The starting design is a nanobody that lies against the helices of the toxin ParE1/3/4, from Alphaproteobacteria, and reaches onto a neighboring strand. Every structure here is a computed model, and every verdict on binding is a prediction drawn from such models, not a measurement.

Target sequence: MKLRYSRGALADLEEIFSYIARDNPRAAARLVERIERVSSLIADQPYIGMVTRNARVRRFPIGNYLIVYEIDVDEVIIQYVRHGARRRPWEGER

Starting nanobody: QVQLVETGGGLVQAGGSLRLSCAASGNTGYILLMGWFRQAPGKQRELVAAITSGGRAVYADSVKGRFTISRDNTKGSVYLQMNSLKPEDTAVYYCAALAFDASTKFQFYWGRGTQVTVSS

Co-folded model of the target and the binder:
């Protein structure tokens, strides 16, 4: 299926990178590249993610983060990338 | 592929100023975050400043108040105004970008670096 990133997902990627890159720029780059690779896999196999109460929305874990995505007619839309254990760390305490 | 080319480095006396520029070229689809990193001899590369596509900037504590990052989204360019330079700011400064290439995959790109030397 086609892969698309929402504006919210793009903003999440920028904030995640900025947060990690302050201490470990190589780890930040590797994580963002891994998120892209997994997003491409999701586009090829959209139903591999965990179901949610919304039938069109699924979640897929990457380390401490969750990719939240929507399956539409002909595309997968990456809606958010969120911290799985707490609120978004780039918005609060480090 | 995306190519990042830095300009504006050089030698300057302590208390002086420099302005770094970086232009993205090549098969750029959409450029998300742009930023500047630096590496002094024997040290690890560290973030100096980054700016999102929406214009929100973050800074390392060591440069806050002295350096200003800005970007021109129409040119795919990012700038670092460095004021009140100290000898501790001596490093190779690298431009960086998180960007989509023409294949609709995103990845992180590094420039070649430009030397900044601050003499006492």
């Amino acid at each position: 299926m086609k892969l698309r990133y929402s504006r919210g997902a793009l903003a999440d990627l920028e904030e995640i990178f900025s947060y990690i890159a302050r201490d470990n720029p190589r780890a930040a780059a590797r994580l963002v590249e891994r998120i892209e690779r997994v997003s491409s896999l999701i586009a090829d196999q959209p139903y591999i993610g965990m179901v949610t109460r919304n039938a069109r929305v699924r979640r897929f874990p990457i380390g401490n983060y969750l990719i939240v995505y929507e399956i539409d007619v002909d595309e997968v839309i990456i809606q958010y990338v969120r911290h799985g254990a707490r609120r978004r760390p780039w918005e609060g305490e480090r | 592929q995306v190519q990042l080319v830095e300009t504006g480095g050089g030698l300057v006396q302590a208390g002086g100023s420099l302005r770094l520029s970086c232009a993205a070229s090549g098969n750029t689809g959409y450029i998300l975050l742009m930023g500047w990193f630096r590496q002094a001899p024997g040290k690890q590369r560290e973030l100096v400043a980054a700016i999102t596509s929406g214009g929100r900037a973050v800074y390392a504590d060591s440069v806050k108040g002295r350096f200003t990052i800005s970007r021109d989204n129409t040119k795919g360019s990012v700038y670092l105004q460095m004021n009140s330079l100290k000898p501790e700011d001596t490093a190779v400064y690298y431009c960086a970008a998180l960007a989509f290439d023409a294949s609709t995959k995103f990845q992180f790109y590094w420039g070649r670096g430009t030397q900044v030397t601050v003499s006492s």

Numbering runs sequentially along each chain, without an antibody scheme. The binder's CDR1 and CDR2 converge on target Glu14, which accepts hydrogen bonds from Leu33 and Ser53, while binder Arg56 forms a salt bridge with target Glu15. Framework residues Phe37 and Leu47 rest around target Ala21. CDR3 spreads Leu98, Phe100, Phe106 and Phe108 over a largely hydrophobic surface formed by the target's Tyr5, Leu10, Leu13, Phe17, Ala29 and Val32. Each variant is compared with its parent, the best design up to that point. All mutations are in the binder.

Regarding the target, the Thr52Ser + Phe106Ile variant is predicted to be a worse binder than the parent. In the parent, Thr52 lies against target Glu14, and Phe106 covers target Tyr5, Leu13, Val32 and Glu36. Both replacements are smaller and may fill these sites less well, but the variant cannot be placed reliably, so its contacts are unknown.

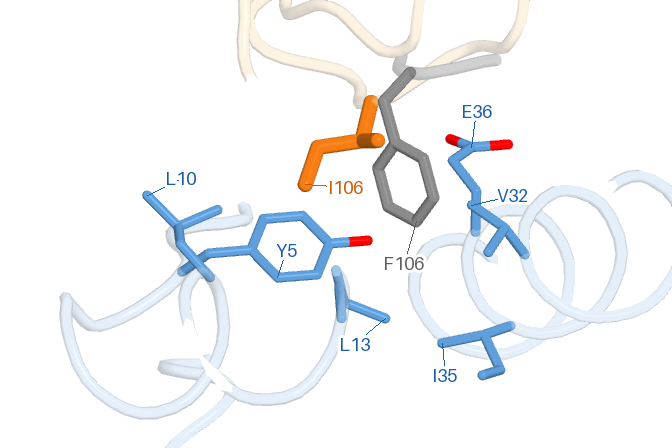
Phe106Ile near target Tyr5, Leu13, Val32 and Glu36, with the old side chain gray, the new one orange and target residues blue. Dashes in these pictures mark polar contacts in a single prediction; the discussion ignores those that don't recur across predictions.

Note that Thr52Asn + Phe106Tyr is expected to weaken the complex. The same positions now receive more polar groups, an amide at 52 and a ring hydroxyl at 106. Burying such groups is costly unless they find partners, though the model is too uncertain to show whether that is the trouble.

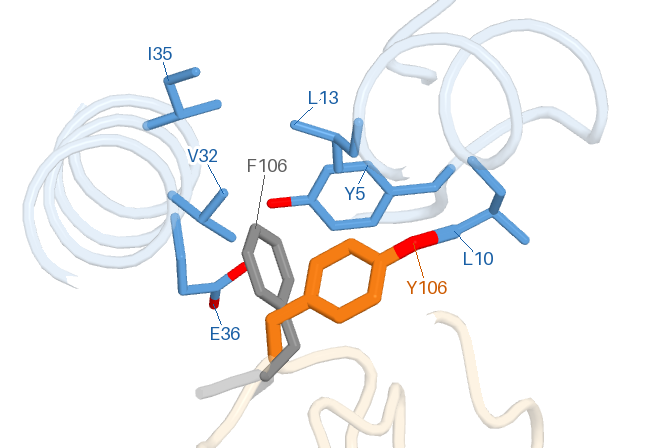
Phe106Tyr beside target Tyr5, Leu13, Val32 and Glu36.

Val58Ile + Phe106Leu likely favors complex formation. In CDR2, Ile58 grazes target Ser18, as valine did, and now brushes Arg22 too. Leu106 has a narrower footprint than phenylalanine, keeping target Val32 and adding a backbone hydrogen bond to Glu36. Leucine may let the loop settle more comfortably, although its share of the gain is not isolated. This variant becomes the parent.

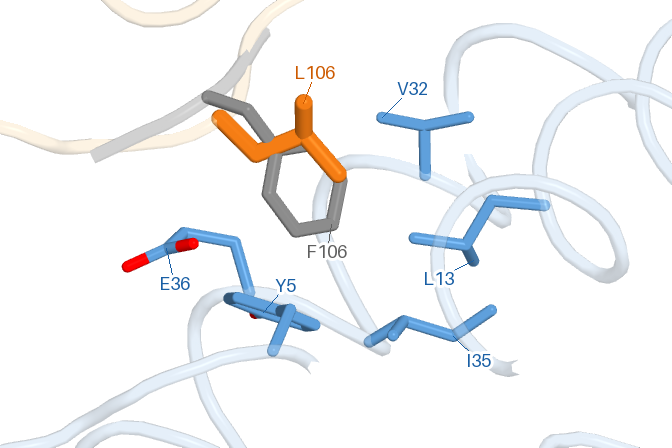
Phe106Leu with target Leu13, Val32 and Glu36.

Predicted binding strength for Leu33Gly + Leu106Pro is far lower than for the parent. No dependable placement emerges. Glycine removes the side chain that lay on target Phe17 and loosens a backbone that bonded to Glu14. Proline constrains the backbone just where it bonded to target Glu36. Either could unsettle its loop.

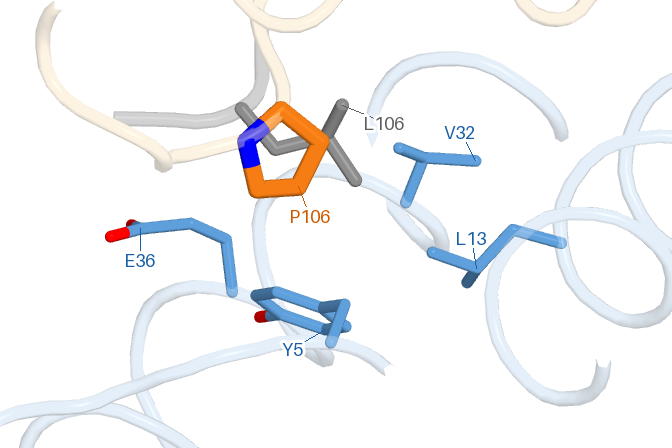
Leu106Pro near target Tyr5, Leu13, Val32 and Glu36.

Against this target, Leu33Thr + Phe100Leu + Phe108Val is predicted to be a far better binder than the parent. Thr33 keeps the backbone hydrogen bond to target Glu14 and adds one from its side chain, a hydroxyl being a natural partner for a carboxylate. Leu100 retains target Tyr5 and Leu10, while Val108 retains Phe17 and Ala29 and also reaches Val32.

Elsewhere, binder Tyr30 meets target Leu10, binder Leu98 meets target Glu14, and binder Asp61 pairs with target Arg22. Shedding the rings may allow a closer overall fit, but the credit belongs to the set. All three mutations are carried forward.

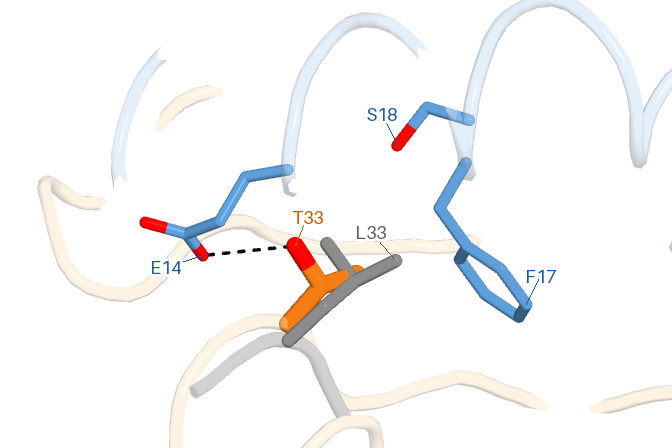
Leu33Thr with target Glu14, Phe17 and Ser18.

Leu32Arg + Ile58Asn is expected to weaken the complex greatly. Leu32 spans target Leu10 and Glu14, whereas arginine keeps only Glu14 and forms no salt bridge with it. Binder Tyr30 also leaves target Leu10. Asn58 trades packing on target Ser18 for contact and a hydrogen bond with Arg22, apparently too little to repay the lost hydrophobic cover.

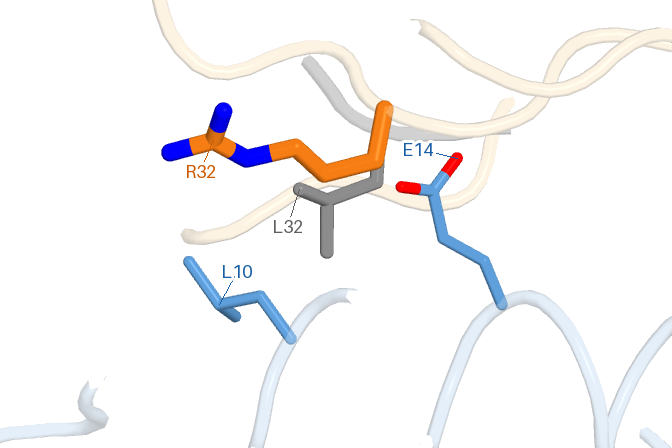
Leu32Arg beside target Leu10 and Glu14.

Leu32Ile + Leu98Tyr likely disfavors complex formation, and strongly. The parent's Leu98 is central, touching target Glu14, Phe17 and Val32. A tyrosine ring could crowd that space, and isoleucine at 32 moves a branch next to the backbone. With no trustworthy model of this complex, both ideas remain conjecture.

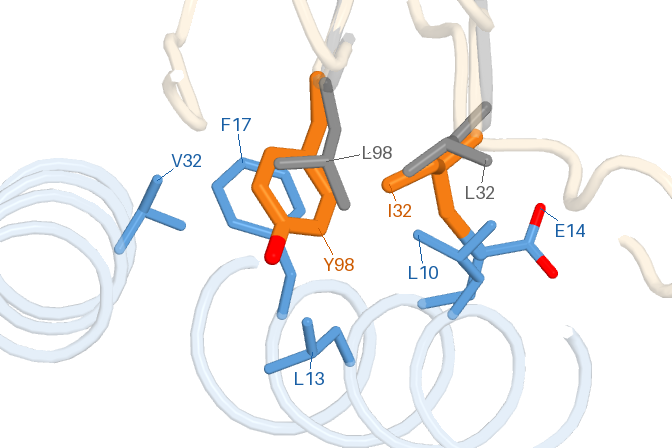
Leu98Tyr and Leu32Ile among target Leu10, Leu13, Glu14, Phe17 and Val32.

Computed binding strength for Tyr30Trp + Thr33Ser + Val108Leu is lower than for the parent. Ser33 preserves threonine's bonds to target Glu14, but Trp30 loses its hold on target Leu10, and Leu108 loses Val32. The backbone bond from binder Leu106 to target Glu36 also disappears. A larger side chain, then, need not make more contact.

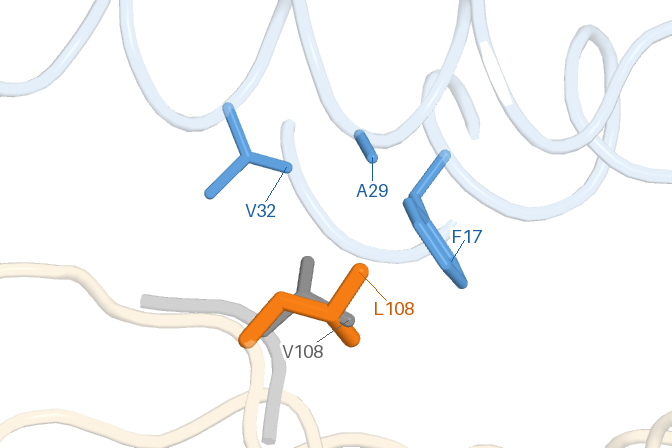
Val108Leu with target Phe17, Ala29 and Val32.

The Leu98Thr + Leu100Ile variant is predicted to bind the target less well than the parent. Ile100 touches target Tyr5 and Leu10 just as leucine does. The shorter, more polar Thr98, however, only skims target Phe17 and Val32 and leaves Glu14. Underfilling this hydrophobic center is the more plausible cause.

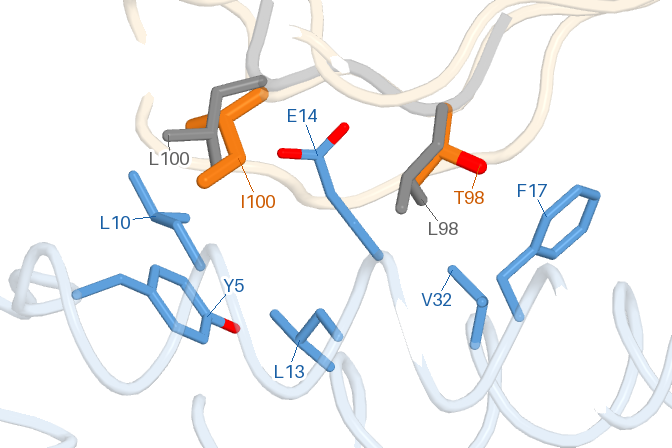
Leu98Thr and Leu100Ile with target Tyr5, Leu10, Phe17 and Val32.

Note that Leu32Ile + Lys105Ser is expected to weaken the complex severely. Ile32 still meets target Leu10 and Glu14, but Ser105 hardly reaches target Glu36, where lysine laid a long, positively charged side chain. Binder Thr33 also loses its backbone bond to target Glu14, and binder Arg56 its salt bridge to Glu15. Modest substitutions can evidently disturb contacts beyond their own.

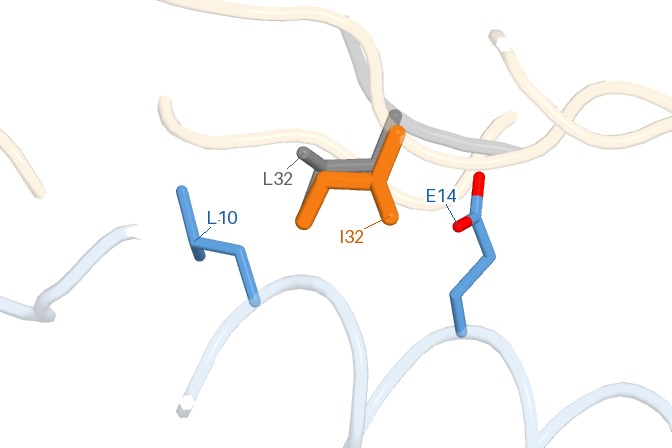
Leu32Ile beside target Leu10 and Glu14.

Thr33Asn + Lys105Asn likely disfavors complex formation. Asn33 bonds to the backbone of target Glu14 and to Ser18, and touches Phe17, but gives up threonine's original bonds. Asn105 makes only a glancing contact with target Glu36, and binder Thr52 and Leu98 withdraw from target Glu14. The new bonds apparently do not make up for those losses.

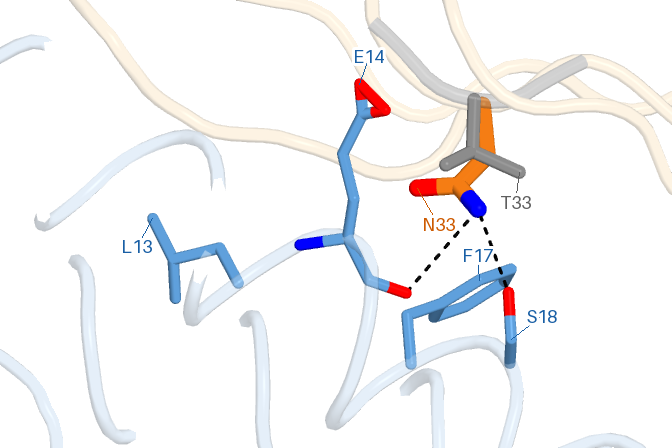
Thr33Asn with target Glu14, Phe17 and Ser18.

Modeled binding strength for Thr33Asn + Lys105His also falls below the parent's. This time Asn33 keeps its own backbone bond to target Glu14, and His105 both touches and hydrogen-bonds to target Glu36. Yet binder Asp61 loses target Arg22, and binder Leu98 and Leu106 lose some packing. Restoring contact at 105 is not enough, which casts suspicion on Asn33 without proving it responsible.

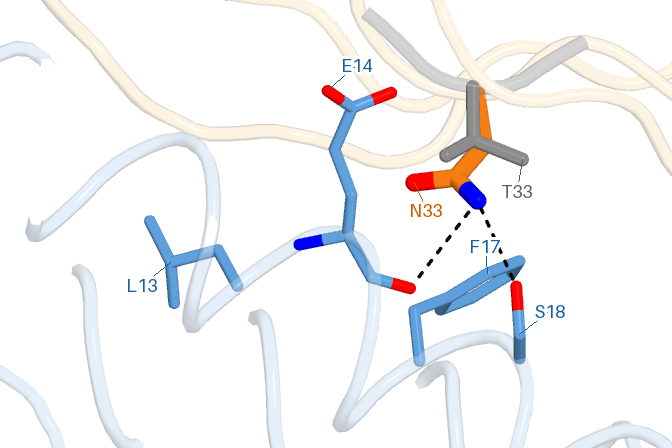
Thr33Asn among target Leu13, Glu14, Phe17 and Ser18.

Regarding the target, Leu32Phe + Tyr59Ser is predicted to be a far worse binder than the parent. Phe32 meets the same target residues as leucine, Leu10 and Glu14. In CDR2, Ser59 only brushes target Arg22, as tyrosine did. The contacts do not explain so large a drop.

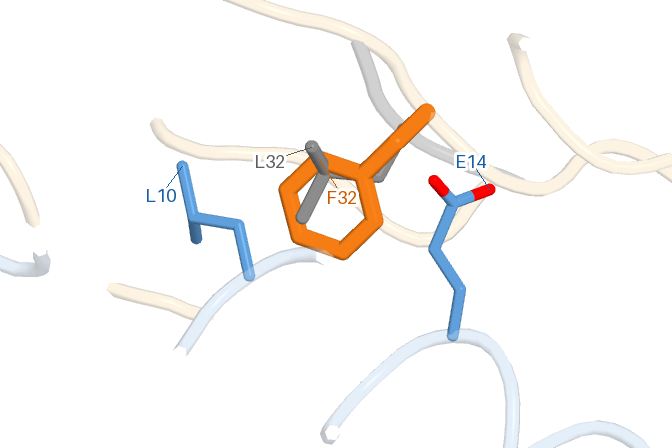
Leu32Phe against target Leu10 and Glu14.

Leu32Asn + Tyr59Gln + Lys105His is expected to weaken the complex substantially. Asn32 keeps leucine's neighbors and bonds to the backbone of target Leu10, while Gln59 stays marginal. His105 bonds to target Glu36 but no longer lies against it, and binder Thr52 and Leu98 leave target Glu14. An amide is probably a poor substitute for leucine's hydrocarbon surface, even when it finds a partner.

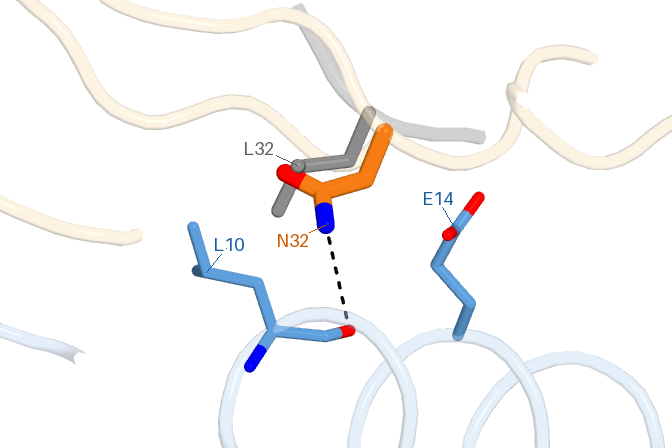
Leu32Asn next to target Leu10 and Glu14.

Ser53Thr + Leu106Tyr likely disfavors complex formation by a wide margin. Thr53 preserves serine's bonds to target Glu14. In this parent, Leu106 covers target Tyr5, Leu13, Val32 and Glu36; tyrosine adds Ile35 and bonds to the backbone of Val32 and Glu36. However, leucine's own backbone bond goes, binder Leu98 loses target Phe17, and binder Leu100 loses target Leu10. The ring may gain its contacts by displacing the rest of CDR3.

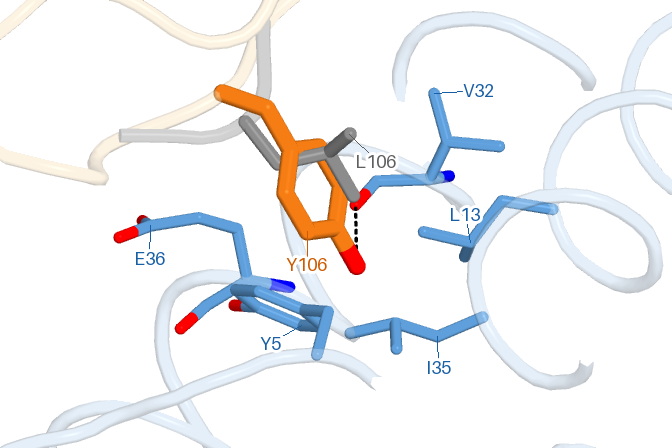
Leu106Tyr with target Tyr5, Leu13, Val32, Ile35 and Glu36.

Predicted binding strength for Gln107Leu + Val108Ile is about level with the parent's. Gln107 only grazes target Val32, and leucine there makes no lasting contact. Ile108 keeps valine's partners, target Phe17, Ala29 and Val32, suggesting room for an extra methyl group but little reward. The parent is retained.

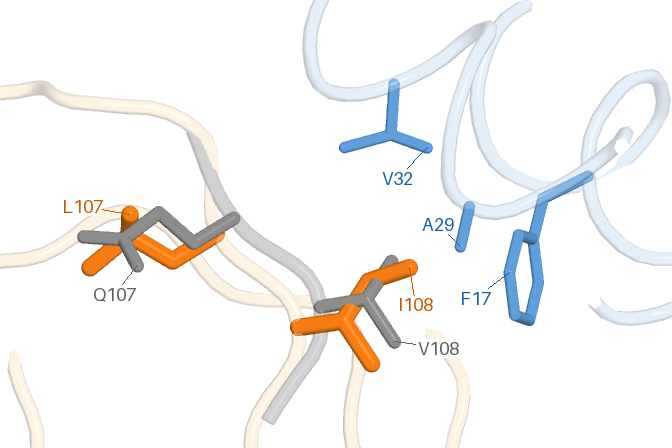
Val108Ile and Gln107Leu near target Phe17, Ala29 and Val32.

The Ile58Arg + Leu98Tyr variant is predicted to be a much worse binder than the parent. Arg58 stays on target Ser18 and forms salt bridges with Glu15 and Glu93. Tyr98 adds target Leu13 to leucine's partners, while binder Leu106 loses target Val32. Crowding at 98 would fit both variants with tyrosine there, but these seemingly attractive contacts do not themselves account for the result.

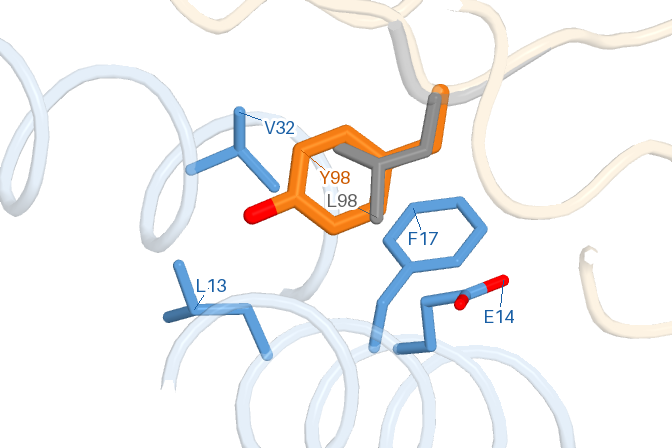
Leu98Tyr among target Leu13, Glu14, Phe17 and Val32.

Note that Thr28Ile + Thr104Val is expected to strengthen the complex. Position 28, in CDR1, has no persistent target contact before or after. Thr104 only skims target Leu3, Tyr5 and Glu36, whereas valine, with a methyl in place of the hydroxyl, settles on Tyr5. Binder Thr33 gains target Phe17 and binder Leu106 gains Ile35, although Leu98, Leu100 and Leu106 each give up some packing. Better hydrophobic cover of the strand is a reasonable explanation, but an indirect effect of Ile28 cannot be excluded. Both mutations are kept.

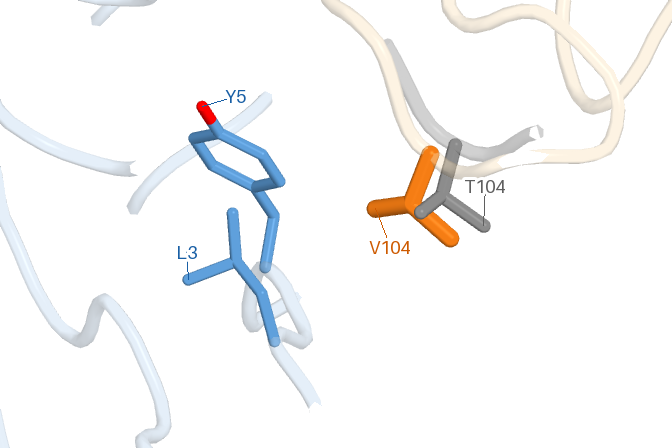
Thr104Val beside target Leu3 and Tyr5.

That variant is the best overall, with a confidently modeled interface and predicted binding far stronger than the starting design's. It carries Thr28Ile + Leu33Thr + Val58Ile + Phe100Leu + Thr104Val + Phe106Leu + Phe108Val.

Final nanobody: QVQLVETGGGLVQAGGSLRLSCAASGNIGYILTMGWFRQAPGKQRELVAAITSGGRAIYADSVKGRFTISRDNTKGSVYLQMNSLKPEDTAVYYCAALALDASVKLQVYWGRGTQVTVSS

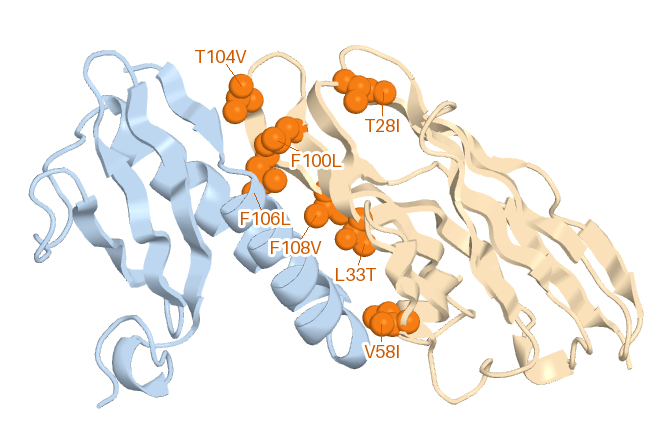
The whole final complex, with the target pale blue, the binder pale orange and side chains that differ from the start as orange spheres.

What does this target want? The predictions favor medium-sized aliphatic side chains across its hydrophobic face: binder Leu98 on target Leu13, Phe17 and Val32, Leu100 and Val104 on target Tyr5, Leu106 on target Leu13, Val32 and Ile35, and valine or isoleucine at 108 on target Phe17, Ala29 and Val32. They also favor keeping binder Tyr30 and Leu32 over target Leu10. Every variant that replaces Leu32 is predicted to bind far worse, though each carries other mutations too.

On the acidic side, the predictions favor small hydroxyl-bearing residues, binder Thr33 and Ser53, bonding to target Glu14, with Thr52 alongside. Binder Arg56 complements target Glu15, and binder Lys105 complements target Glu36. The binder's Ile58, Phe37 and Leu47 cover the target from Ser18 to Pro25.

Since the mutations came in groups, the cautions are inferences as well. The predictions argue against aromatic rings at 98 and 106, a short polar residue at 98, glycine at 33 or proline at 106, and exchanging established packing for extra hydrogen bonds or salt bridges.